Designing a minibinder against a YbjN domain protein

The starting design was a 78-residue minibinder that laid its second helix across strands of the target, a YbjN domain-containing protein from Gammaproteobacteria.

Target: MTYHNQEFIRPHHVSVRTMLEANGIVYLEEVGSPSAFLFEVPATNGNLSVAIRVVPIAGEVIVYSGLHIMLNRDKHELILQAIAWINTGLRRSCFELDQDRGQLVCRTTLWTGEEAPSKSALEELLRCNLDTADHYQGVFCDIVENGLEVREAVTGRQHTAGLEIS

Starting binder: RRRLEFLFRFFNKSRLIKLVKRLFRFFRWFLSDDGEEFLDLLDKDDFSEFFFDGDGIYLFIDGNRLIVFRATAFFEDD

A model of the two together, with the target as the first chain:
């Protein structure tokens, strides 16, 4: 994007911008189609790098929270096992490991269709993603940094993690 | 006071560059071609200067403006 290049701004993008501003979030914005918002959140169990991707042609708004956990390749199999166990307990979110980049993210998708989503739907989308990411980054840290066995790390925290369970 | 002024108070240039690198590196796989180029320039320190204004963040190479990312209306009084 050049300084004078103006992308058409979709209503979905404006809705997300409005929600972020209403919540006092300082963000970087990439305008386009698709477009994105990038920011950081200081959460209880660590900082999260957050992107909200706006894909109006697909009718989607997607939140990604990146976990700040140092992963080398010998930890990838442990993390994949943990992801499999954690994801079976999630309804709306999932964890992903980009093995090429060693990046662990929590993804939550809102399907909106052609209409821009409401502020409250976007707030719930973001809250769900952040709460899930924050809770389980503690679990991943227990496995990677403290050597806790995968099953014990996941089950030891599950009965306090009713965030997505209906 | 103003959101742009607030950002300058809490970030020196080095901290802001580190934040931008971290965010763009984490999420480069869905960035635009301009976003990918911006990250590459930041990673290589291949730019003459780094500016902020009300329209966004951009780099100069040889006096030409190459990349503009909008650090938005949050950075101005609304």

The helix set binder L23, F26, F27 and F30 against a surface including target L38, S49, A51 and Y64, while the binder's second strand paired with the backbone at target E29. All structures and binding effects described here were computed, not measured in a laboratory. Each round made mutations in the working design, meaning the best binder so far.

Round 1 combined R22E, R70L and F74Y. R22 and R70 had formed salt bridges with target E40 and E29 respectively, and F74 had touched target E21 and G24. This variant was predicted to bind more loosely and was dropped. It could not be placed reliably, but losing both bridges was a plausible cause.

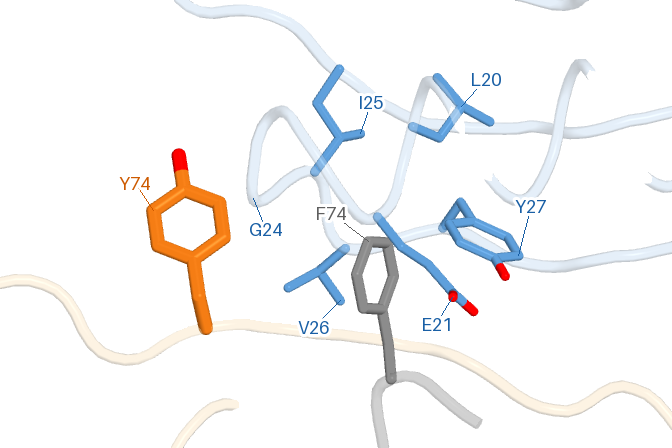
F74Y overlaid on the earlier pose near target E21 and G24, with the old side chain gray, the new one orange and the target blue. In every panel, a dashed line is a polar contact in that particular model; the text goes by what most predictions agree on, which may be fewer bonds.

Round 2 paired R22H, at the bridge to target E40, with I57R, where isoleucine had grazed target L28. The predicted outcome was a wash, and neither was kept. H22 hydrogen-bonded to target E40 and S49, perhaps substituting for the bridge, while R57 found no steady partner.

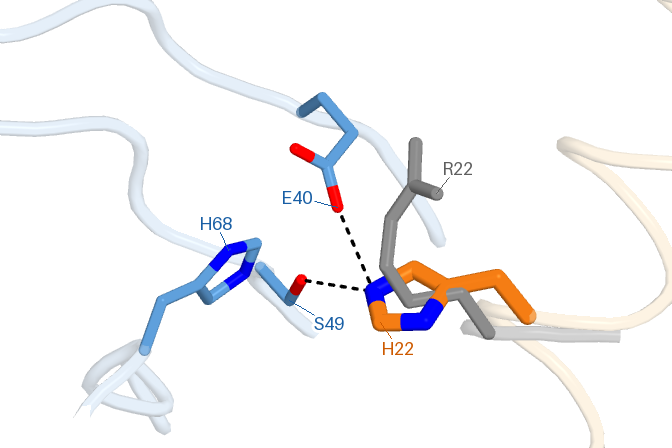
R22H beside target E40, S49 and H68.

Round 3 tried R22Q and R70K at the bridges to target E40 and E29. The variant was modelled to engage less strongly than the working design and was set aside. No dependable pose emerged to show which mutation mattered.

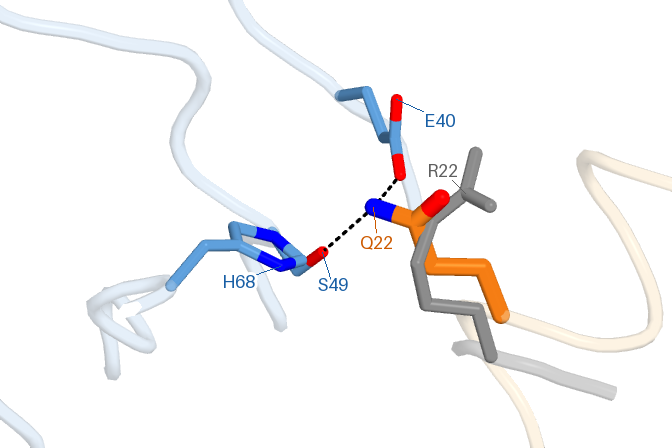
R22Q with target E40, S49 and H68.

Round 4 introduced F26R and F30L. F26 had rested on target S49, G66, L67, Q103 and V105, and F30 on target A36, A51, R53 and Y64. The bottom line was improved predicted binding, and both were kept. In a shifted pose, R26 hydrogen-bonded to the backbone of target L67 and L104, while L30 retained target A36 and R53. Backbone carbonyls may suit arginine better than a ring with no donors, though neither mutation was tested alone.

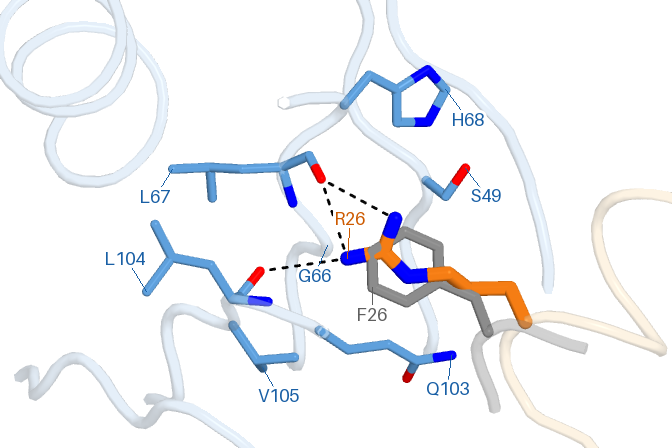
F26R among target G66, L67, Q103 and L104.

Round 5 made L19M, F24L and F69I. L19 had contacted target E40, F24 had leaned on target L38, and F69 had skimmed target E29 and E30. So mutated, the binder was expected to bind more strongly, and all three were carried forward. The new side chains made only glancing contact, but the binder moved, pairing its V68 backbone with target E29 and bringing its Y58 and I67 onto target V31 and E30. The benefit probably lay in this reseating.

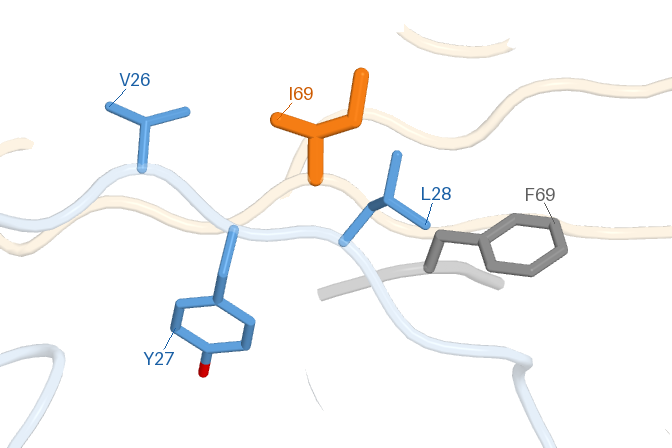
F69I near target V26, Y27 and L28, with the old binder overlaid on the new pose.

Round 6 combined R15E and F60K, both without steady target contact, with I67R, where isoleucine had lain against target L28 and E30. The variant was predicted to bind much like the working design, which stayed in place. R67 lost those contacts and backbone bonds to target Y27 and E29 disappeared, so the contacts did not explain the even result.

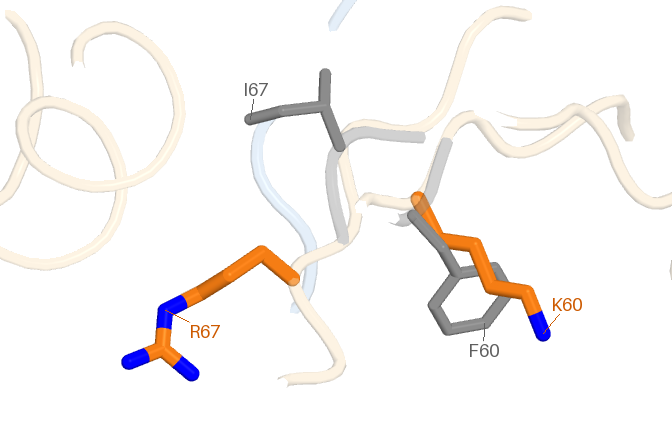
I67R and F60K, with the old binder overlaid on the new pose and no target residue close enough to draw.

Round 7 tried S32Q, D43E and I67F. S32 had hydrogen-bonded to target E30 through backbone and side chain, D43 had no steady partner, and I67 had touched target L28 and E30. The computed outcome was a loss, and none was kept. F67 preserved the packing, but Q32 lost the side-chain bond, suggesting that short serine fitted target E30 better.

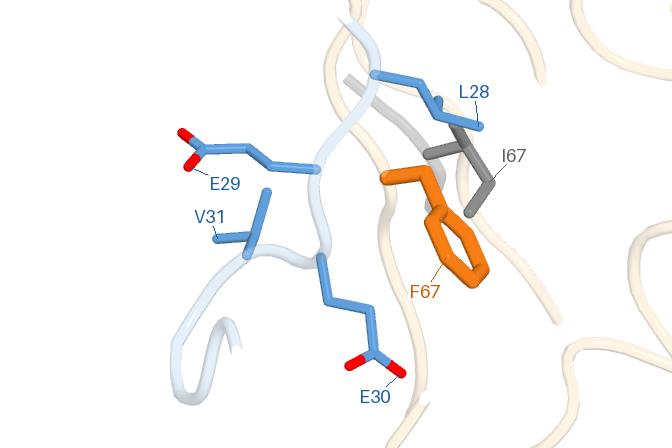
I67F beside target L28 and E30.

Round 8 paired V20I, at a contact with target L28, with R22E, at the bridge to target E40. The variant was modelled to engage less strongly and was discarded. I20 still touched target L28, whereas E22 had no lasting contact. Repulsion from target E40 was the likely problem.

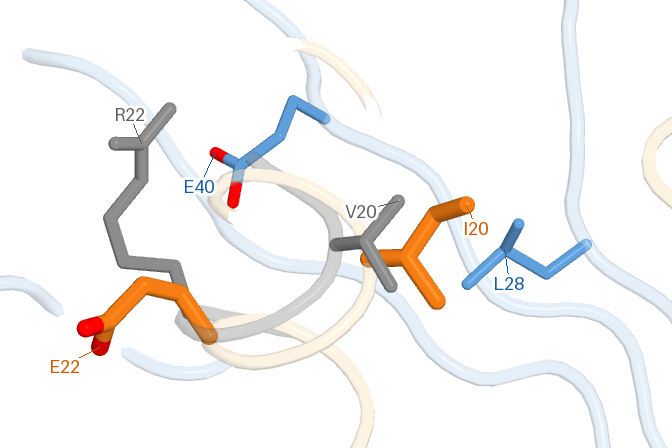
V20I and R22E with target L28 and E40.

Round 9 repeated S32Q and I67F without D43E, again altering contacts with target E30 and L28. The verdict was poorer predicted binding, so the working design stood. Q32 reached the backbone of target P34 but again lacked serine's side-chain bond to target E30, and F67 touched only target L28. D43E was therefore unnecessary for the loss, though the other two remained unseparated.

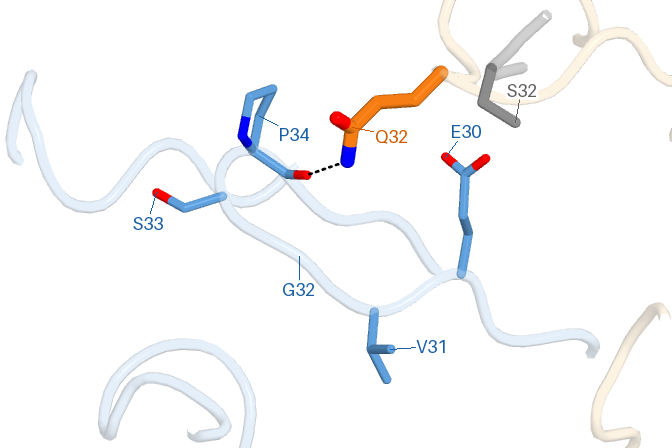
S32Q near target E30, S33 and P34.

Round 10 made R22P, V68A and I69L. R22 had bridged to target E40, V68 had paired with target E29 and touched target V31, and I69 had brushed target V26 through L28. With these mutations, the binder was expected to bind less strongly, and they were dropped. L69 settled on target L28, but P22 and A68 lost contact. Proline may also have distorted the helix.

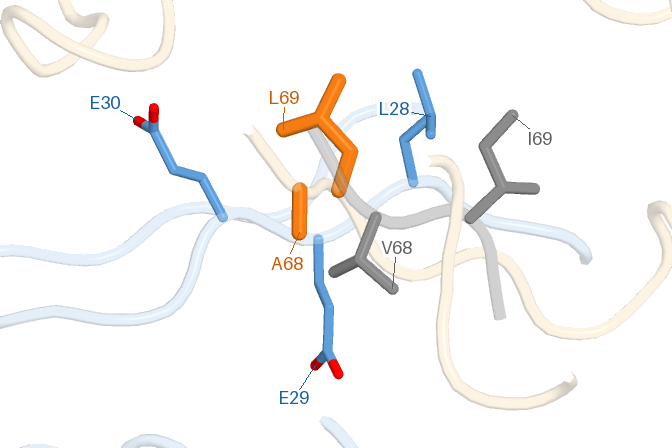
V68A and I69L near target L28, E29 and E30, with the old binder overlaid on the new pose.

Round 11 applied R9P and R28D to arginines lacking steady target contact. This variant was predicted to bind more loosely and was not kept. D28 gained a salt bridge with target R101, but strand packing against target E29, E30 and V31 was reduced. Proline in the first helix may have unsettled the fold.

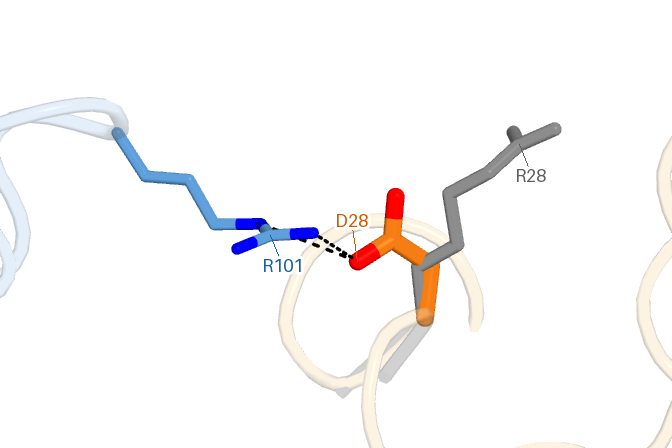
R28D beside target R101.

Round 12 combined R2N, at a position without steady contact, with T72S, where threonine had hydrogen-bonded to the backbone of target E21. Against the working design, the computed outcome was a loss, and both were dropped. S72 let go, and binder Y58 and V68 slipped off target V31. Threonine's branched side chain may have steadied its loop.

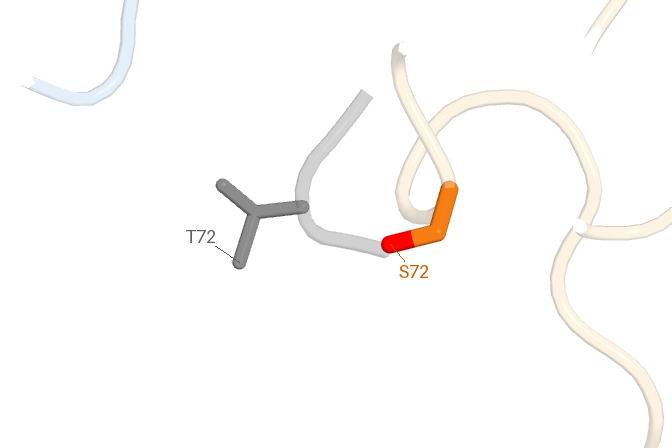
T72S, with the old binder overlaid on the new pose and no target residue within drawing range.

Round 13 tried L23M, L31F and Y58H. L23 had nestled among target L28, L38, F39, E40 and S49, L31 had grazed target E30, and Y58 had touched target V31. The variant was modelled to engage far less strongly and was discarded. Without a trustworthy pose, disturbed packing around binder position 23 was only a candidate explanation.

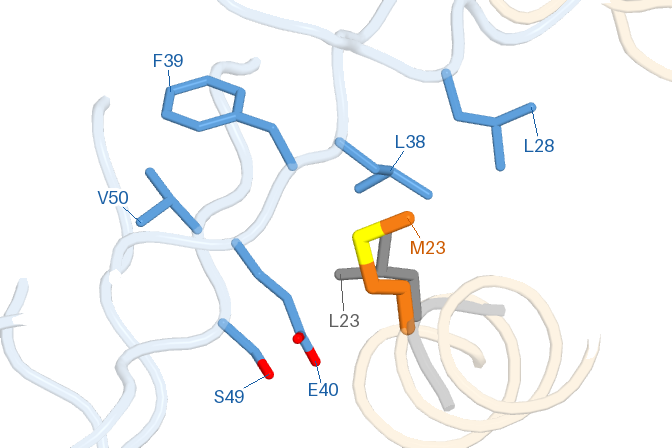
L23M among target L28, L38, F39, E40 and S49.

Round 14 made R22K at the bridge to target E40, L23F at the site around target L38, and L66M at a contact with target V31. The bottom line was far poorer predicted binding, and none was kept. No reliable pose emerged. Both large losses involved replacing binder L23, hinting that its site needed leucine's shape, although other mutations accompanied it each time.

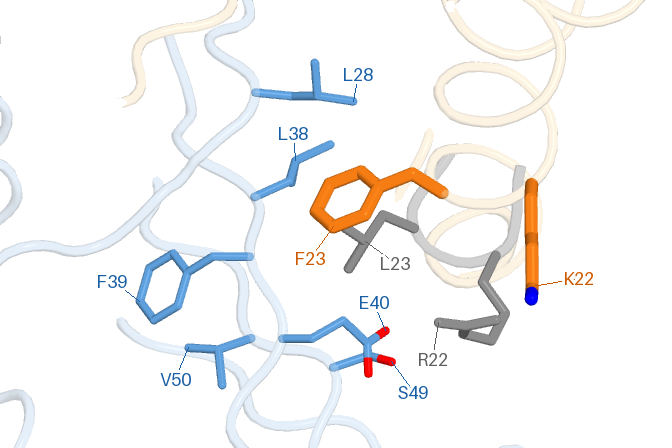
L23F and R22K near target L38, F39, E40 and S49.

Round 15 introduced L24M, F27W and I69R. L24 had skimmed target L28 and L38, F27 had covered target L38, S49, V50 and A51, and I69 had brushed target V26 through L28. So mutated, the binder was expected to bind more strongly, and all three were kept. W27 retained the old contacts, reached target Y64 and G66, and hydrogen-bonded to target S49. M24 rested on target L28, while R69 only grazed target H4. The larger ring and its NH donor plausibly suited this partly polar surface, but the pose also shifted and no mutation was isolated.

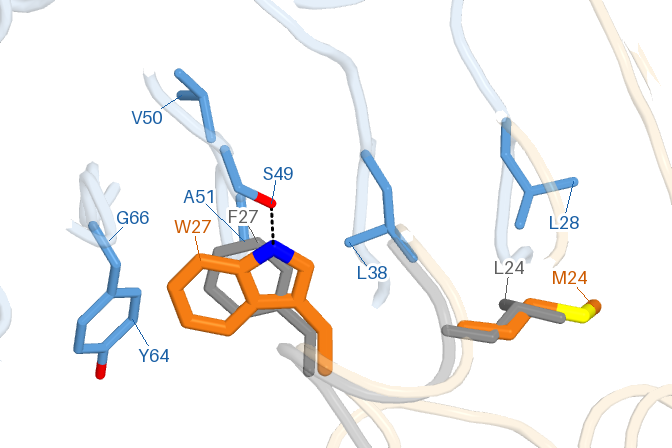
F27W and L24M with target L28, L38, S49, Y64 and G66.

That design was the best overall and was predicted to bind far better than the start. It carried L19M, F24M, F26R, F27W, F30L and F69R, and its modelled interface was confident.

Final binder: RRRLEFLFRFFNKSRLIKMVKRLMRRWRWLLSDDGEEFLDLLDKDDFSEFFFDGDGIYLFIDGNRLIVRRATAFFEDD

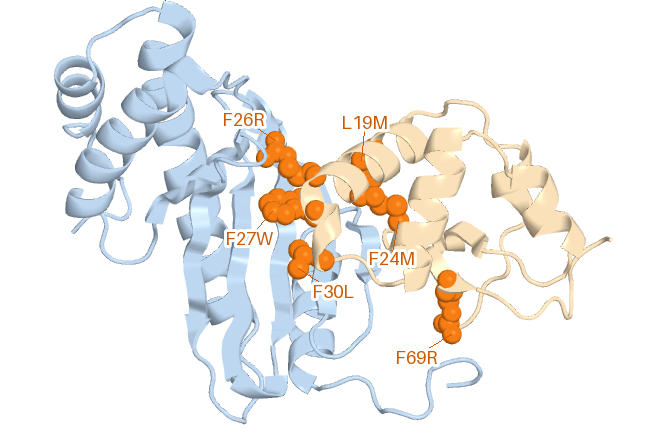
The whole final complex, with the target pale blue, the binder pale orange and side chains that differ from the start as orange spheres.

The predictions favored a helix mixing close packing with well-placed hydrogen-bond donors. On the binder, that meant leucine at 23 against target L38 and F39, tryptophan at 27 over target S49 and Y64, and arginine at 26 toward the backbone of target L67. Methionine at 24 and leucine at 30 supplied flanking contacts. Position 22 favored a partner for target E40, with arginine retained and histidine apparently tolerated.

Beside the helix, they favored binder S32 against target E30 and backbone pairing with target Y27 and E29, finally supplied by binder N64 and L66, with binder R65 bridging to target E29. They argued against an acid at 22, prolines in the helices, replacing L23, and combining S32Q with I67F. Because mutations always came in groups, each single-position preference remained an inference.